Side-chain swaps in a minibinder against a Vibrio ASCH domain-containing protein

Target sequence: MQEIPFTPSNYQKLFKDERSTIRLGERSYYKGEVLLTCRSLELSFISTIREVEITTFGKLDDIHAAMEGFSNLSELKEELRLLYRTEITSADTVTIAYFGES

Starting binder: QSASEIEITSSRERSLDGRAEALVIVRRRRDGEVLAEGRFVLMDAADPEIEARYRRVEAFARANPEEILRAFARQ

All structures and binding outcomes here are computed predictions, with no affinity measurements behind them.

Candidate 1 had tyrosine in place of the binder's Glu67, which lay against target Phe15 from the second helix. Predicted binding fell sharply relative to the starting design. No reliable pose emerged, so the cause was uncertain, although the ring may have been too bulky beside Phe15.

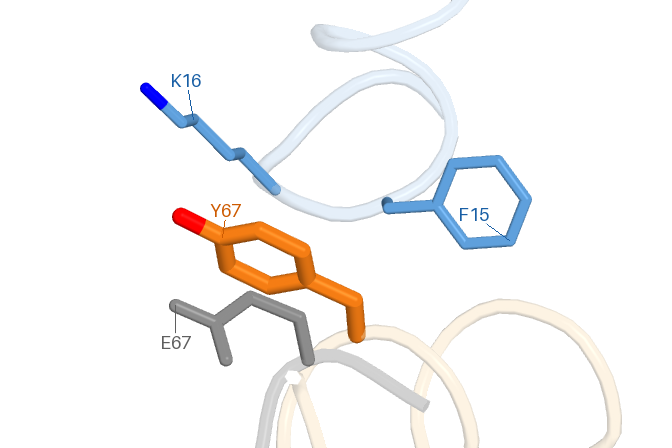
Tyrosine in place of Glu67 with target Phe15 and Lys16, showing the old side chain in gray, the new in orange and target residues in blue. Dashes in these pictures mark polar contacts in a single prediction; some don't hold up in repeat predictions, and the text doesn't count them.

Candidate 2 had serine in place of the same Glu67. Under this swap, modelled binding was better, and the candidate became the best design so far. Serine only grazed target Phe15, and binder Phe40 lost its contact with target Ser44, so the contacts did not explain the gain.

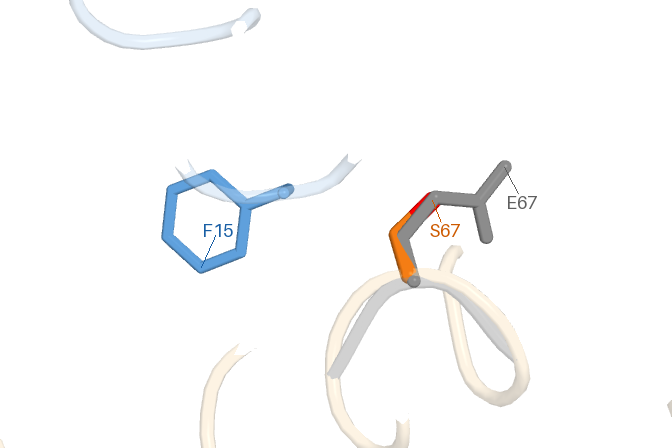
Serine in place of Glu67, with target Phe15.

Candidate 3 had arginine in place of Ala52, a first-helix residue without steady target contact, and asparagine in place of Arg70, which hydrogen-bonded to the target's Phe15 backbone and rested on its Lys16. The variant showed essentially unchanged predicted binding and was set aside. Arg52 formed a salt bridge with target Glu42, while Asn70 made no lasting contact; gain and loss may have cancelled.

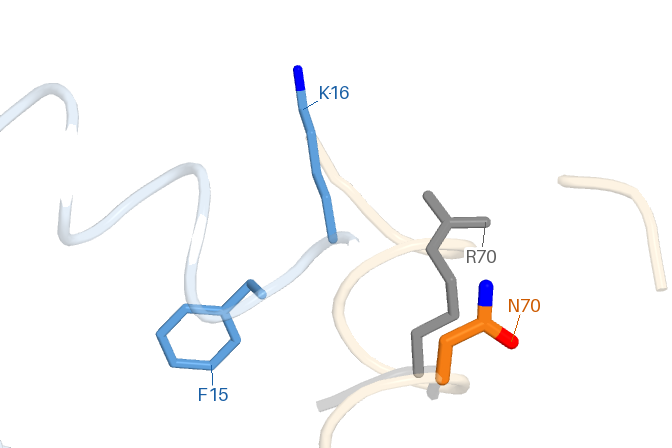
Asparagine in place of Arg70, with target Phe15 and Lys16.

Candidate 4 had alanine in place of Pro48, arginine in place of Ala52 and phenylalanine in place of Tyr54, three first-helix residues that had no consistent target contact. It was predicted to bind tighter than the best design so far, and all three swaps were kept. Only Arg52 reached the target, pairing with the oppositely charged Glu42, and binder Phe40 regained target Ser44. The salt bridge plausibly helped, but no swap was tested alone.

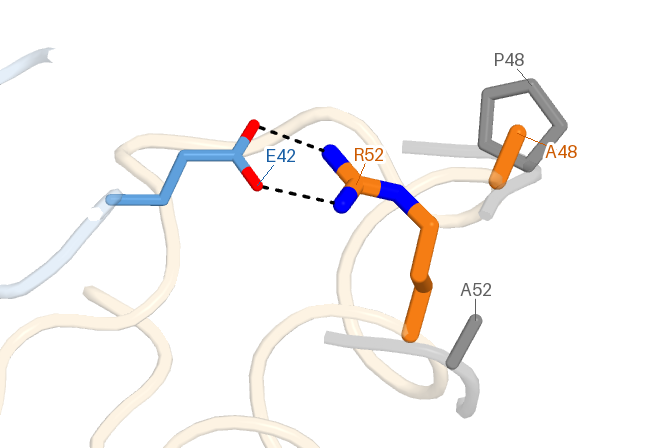
Arginine in place of Ala52 and alanine in place of Pro48, with target Glu42.

Candidate 5 had isoleucine in place of Arg56, which lay against target Glu42 and formed a salt bridge with it, and glutamate in place of Ser67, which touched target Phe15. Together the swaps shifted predicted binding favorably, and both were carried forward. Ile56 still leaned on Glu42, and Glu67 on Phe15. With Arg52 already supplying a positive charge, a nonpolar neighbor may have suited Glu42, though this comparison could not separate the swaps.

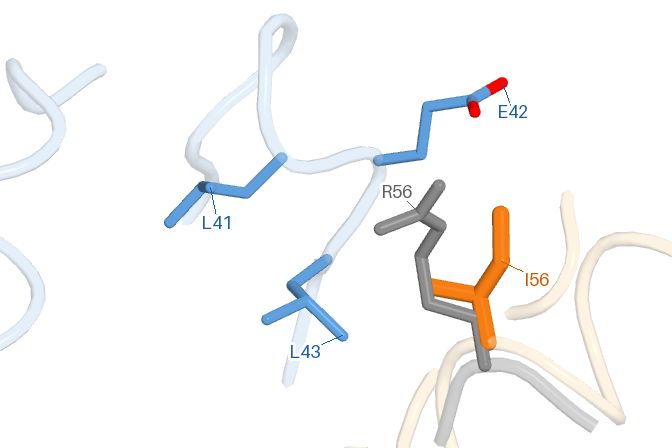
Isoleucine in place of Arg56, with target Leu41, Glu42 and Leu43.

Candidate 6 had arginine in place of Ile56, the residue resting on target Glu42. Predicted binding went down against the best design so far. The salt bridge returned, yet isoleucine was favored in this isolated comparison, perhaps because arginine cost more to immobilize and strip of water.

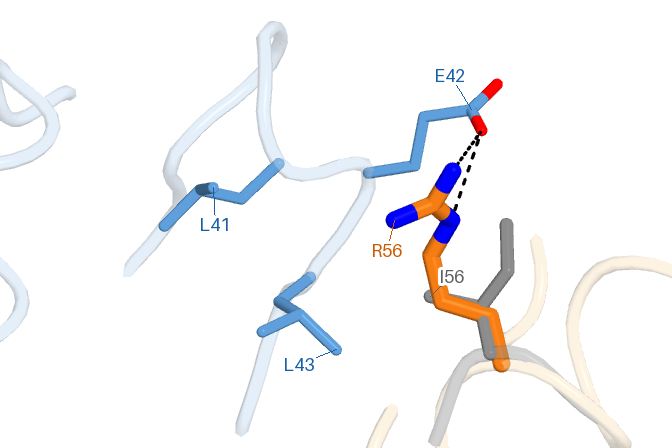
Arginine in place of Ile56, with target Leu41, Glu42 and Leu43.

Candidate 7 had histidine in place of Arg53, a first-helix residue that only brushed target Glu42. Under this swap, computed binding was far worse. No dependable pose was found. So light a contact did not account for the loss, though arginine's charge or reach may have mattered.

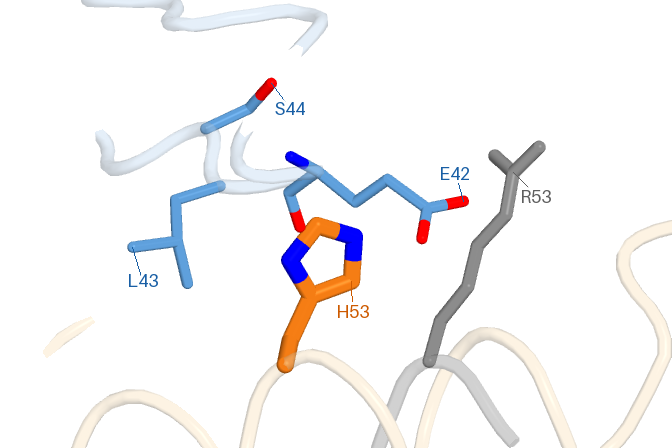
Histidine in place of Arg53, laid onto the earlier design's pose, with target Glu42, Leu43 and Ser44.

Candidate 8 had proline in place of Asp47, which made no steady target contact; arginine in place of Ile56, which touched target Glu42; and asparagine in place of Arg70, which engaged target Phe15 and Lys16. The variant showed about the same predicted binding and was not adopted. Arg56 hydrogen-bonded to the target's Leu41 backbone, and Asn70 skimmed Phe15 and Lys16. Pro47 stayed off the target but might have offset the cost of Arg56 by steadying the start of the first helix.

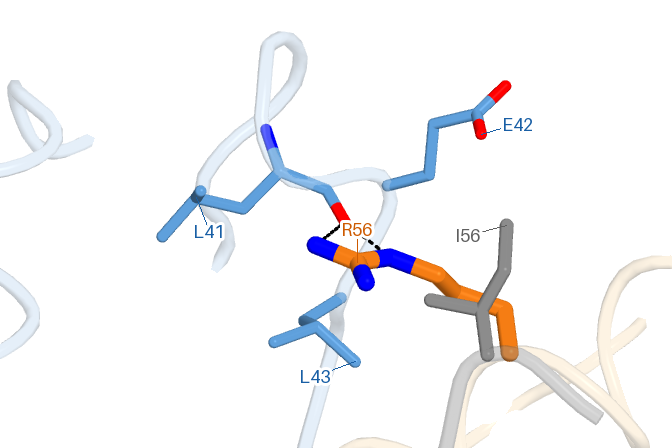
Arginine in place of Ile56, with target Leu41, Glu42 and Leu43.

Candidate 9 had leucine in place of Ile6, a first-strand residue without regular target contact, again with arginine in place of Ile56 beside target Glu42 and asparagine in place of Arg70 beside target Phe15 and Lys16. It was predicted to bind more weakly than the best design so far. Leu6 gained no contact, Arg56 touched Glu42 without a salt bridge, and Asn70 made only glancing contacts. Losing Ile56 could have sufficed, as in candidate 6.

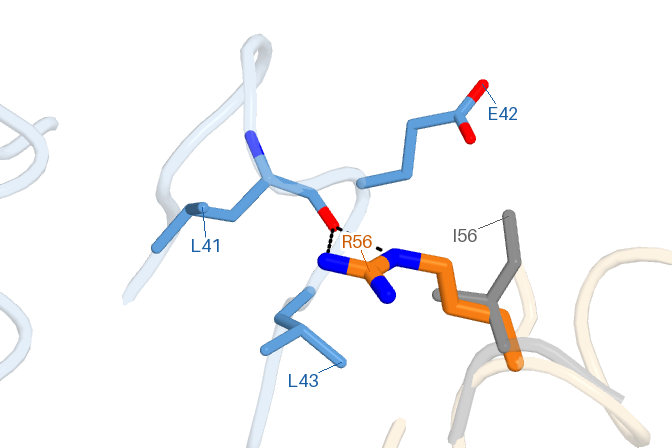
Arginine in place of Ile56, with target Leu41, Glu42 and Leu43.

Candidate 10 had histidine in place of Arg53 and arginine in place of Ile56, which respectively grazed and rested on target Glu42. The pair shifted predicted binding steeply downward. The pose was unreliable, as with His53 alone, suggesting that an arginine one helical turn away could not substitute for Arg53.

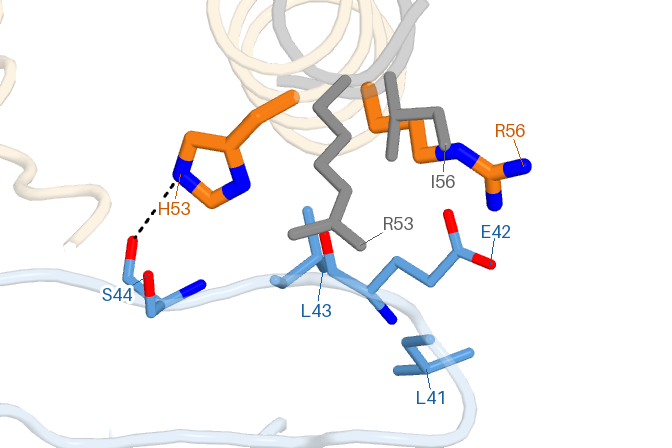
Arginine in place of Ile56 and histidine in place of Arg53, with target Leu41, Glu42, Leu43 and Ser44.

Candidate 11 had alanine in place of Glu49, whose negative charge sat near target Glu42. Predicted binding dropped relative to the best design so far. Ala49 made no steady contact, and binder Gln75 gained a hydrogen bond to the target's Ile46 backbone. Removing an apparent repulsion did not help; Glu49 may have positioned the binder's nearby arginines.

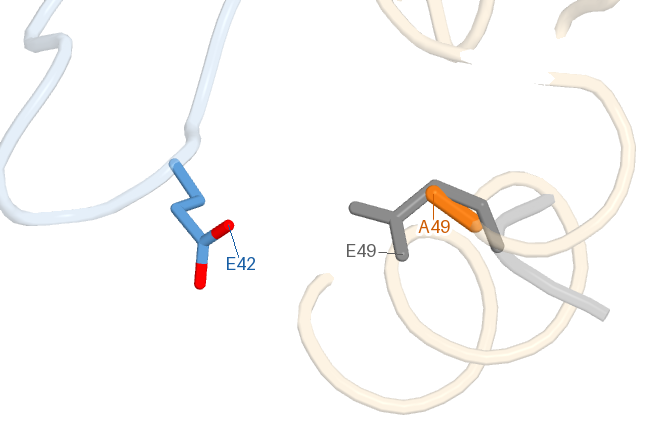
Alanine in place of Glu49, with target Glu42.

Candidate 12 had only asparagine in place of Arg70, the second-helix residue that bonded to the target's Phe15 backbone and lay on its Lys16. Under this swap, modelled binding was largely unaffected, and Arg70 was retained. Asn70 hydrogen-bonded to the backbone of both residues, and binder Gln75 bonded to target Ser47. An amide could apparently stand in for arginine, although its contacts varied between candidates.

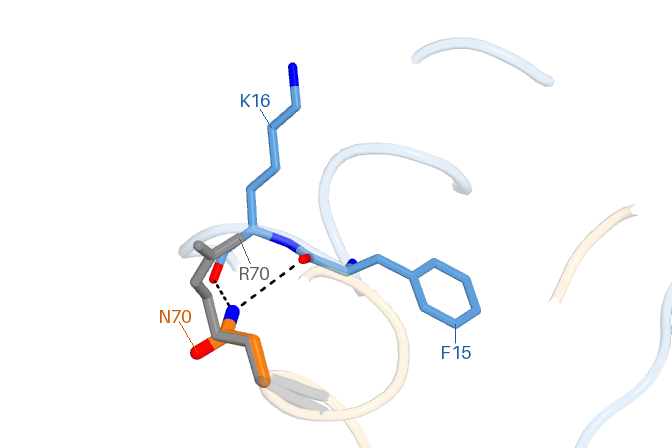
Asparagine in place of Arg70, with target Phe15 and Lys16.

Candidate 13 had phenylalanine in place of Val57, a first-helix residue in marginal contact with target Leu43. The variant showed much poorer predicted binding. It yielded no trustworthy pose; the ring may have crowded Leu43 or the binder's own core.

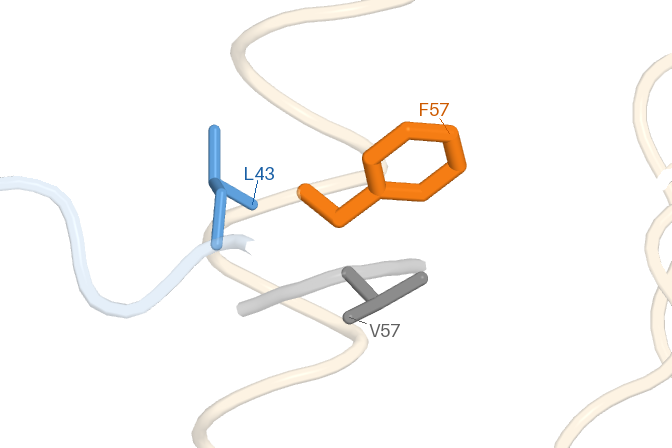
Phenylalanine in place of Val57, with target Leu43.

Candidate 14 had histidine in place of Arg53 and arginine in place of Ile56, both beside target Glu42, plus asparagine in place of Arg70, beside target Phe15 and Lys16. It was predicted to bind far more weakly than the best design so far. Like the other His53 variants, it could not be placed with confidence, pointing to that swap as the likely cause.

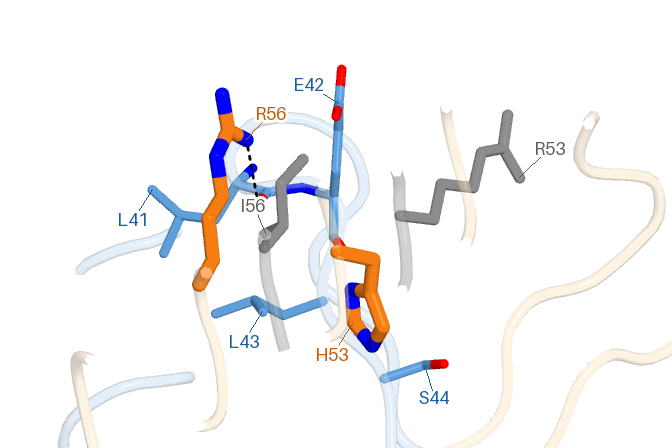
Arginine in place of Ile56 and histidine in place of Arg53, with target Leu41, Glu42, Leu43 and Ser44.

Candidate 15 had isoleucine in place of Arg39, whose third-strand backbone hydrogen-bonded to that of target Ile46, and isoleucine in place of Ala71, which touched target Phe15. The swaps left predicted binding about where it was and were not kept. Ile39 preserved the backbone bond and nestled against Ile46, while Ile71 reached target Leu14, Phe15 and Phe45. However, binder Ile68 lost Phe15 and binder Arg74 lost its bond to target Lys16, perhaps cancelling the added nonpolar contact.

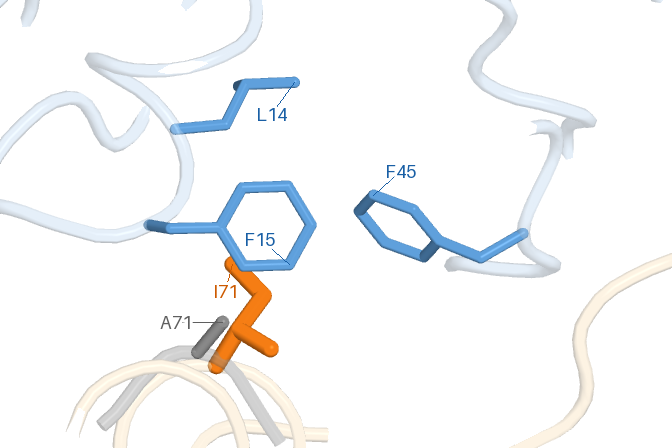
Isoleucine in place of Ala71, with target Leu14, Phe15 and Phe45.

Candidate 16 had alanine in place of Arg74, which hydrogen-bonded to the target backbone at Leu14, Lys16 and Glu101 and lay against target Arg19. Predicted binding declined against the best design so far. Only the backbone-to-backbone bond with Glu101 survived. New contacts elsewhere, including a salt bridge from binder Arg53 to target Glu42, apparently could not replace the side chain's hydrogen bonds.

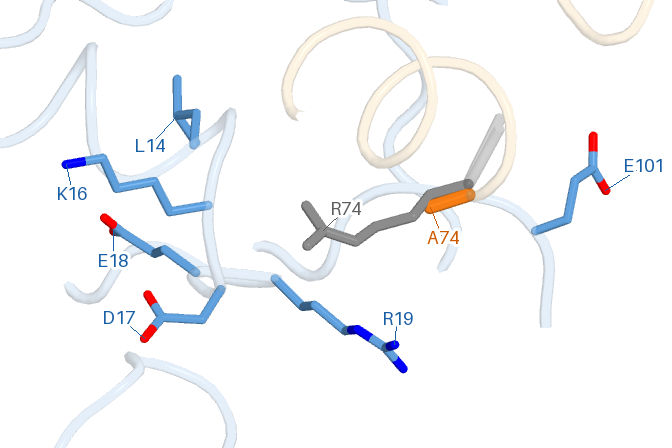
Alanine in place of Arg74, with target Leu14, Lys16, Arg19 and Glu101.

Candidate 17 had alanine in place of Arg70, the partner of target Phe15 and Lys16. Under this swap, computed binding was worse. Ala70 held neither residue. Since asparagine had been tolerated, hydrogen-bonding capacity probably mattered more here than charge.

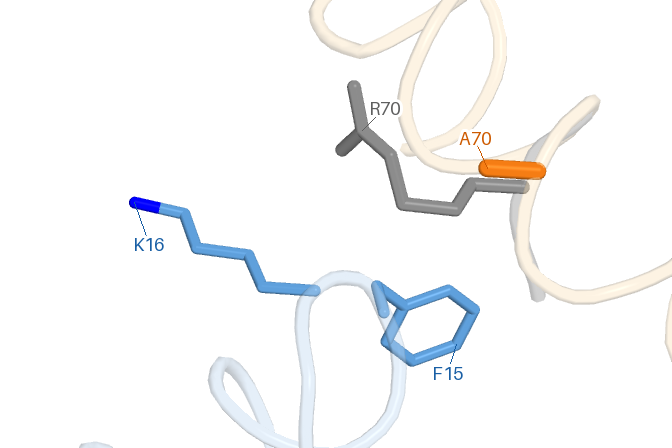
Alanine in place of Arg70, with target Phe15 and Lys16.

Candidate 18 had leucine in place of Val57, which grazed target Leu43; tryptophan in place of Ala71, which touched target Phe15; and asparagine in place of Arg74, which bonded to the target's Leu14, Lys16 and Glu101 backbone. The variant showed far poorer predicted binding. The binder moved to another surface, where Leu57 met target Ile63, Trp71 lay among target residues from Asp62 to Asn72, and Asn74 bonded to target Ser71. Added bulk and the loss of Arg74 may both have disfavored the original site.

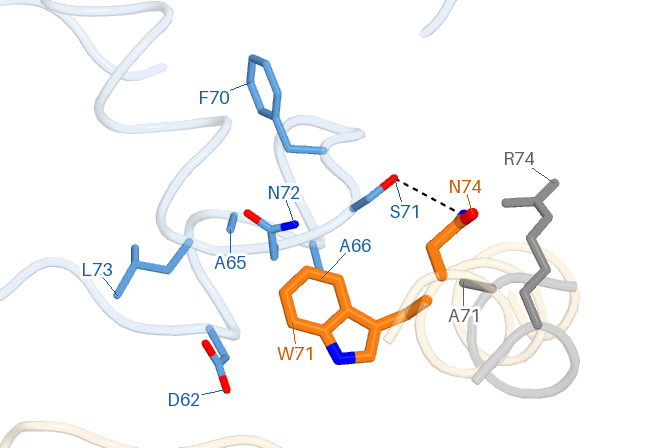
Tryptophan in place of Ala71 and asparagine in place of Arg74, with the old binder laid onto the new pose beside target Asp62, Ala65, Ala66, Phe70, Ser71 and Asn72.

Candidate 19 had alanine in place of Glu49, near the like-charged target Glu42, and glutamine in place of Ile56, which rested on that same residue. It was predicted to bind much more weakly than the best design so far. Ala49 had no stable contact, and Gln56 hydrogen-bonded to Glu42. The loss exceeded that with Ala49 alone, again suggesting that a polar bond was a poor trade for isoleucine.

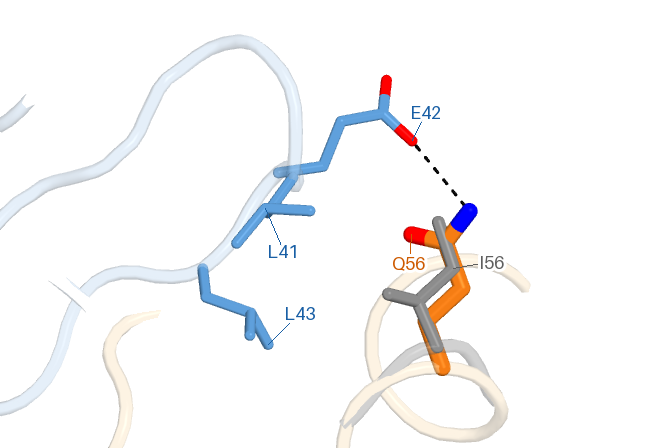
Glutamine in place of Ile56, with target Leu41, Glu42 and Leu43.

Candidate 5 was the best overall, with a confidently modelled interface and far better predicted binding than the start. It differed by Ala48, Arg52, Phe54 and Ile56, position 67 having returned to glutamate.

Final binder: QSASEIEITSSRERSLDGRAEALVIVRRRRDGEVLAEGRFVLMDAADAEIERRFRIVEAFARANPEEILRAFARQ

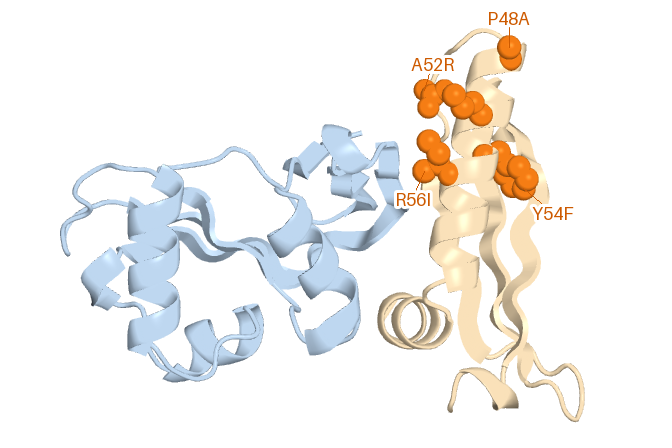
The final complex, with the target pale blue, the binder pale orange and side chains that differ from the start as orange spheres.

The predictions favored a binder that paired its backbone at positions 39 and 41 with target Ile46 and Ser44, and covered target Phe15, Leu43 and Phe45 with nonpolar side chains (Phe40, Phe60, Ile68, Ala71 and Phe72). Around target Glu42, they favored isoleucine at binder position 56, retention of Glu49 and Arg53, and possibly the Arg52 salt bridge. The target backbone from Leu14 to Lys16 was best served by hydrogen-bond donors: arginine at binder position 74, and arginine or asparagine at 70. The predictions disfavored aromatic rings at 57 and 67, histidine at 53, alanine at 49, 70 or 74, and generally polar residues at 56; tryptophan at 71 was suspect but never tested alone.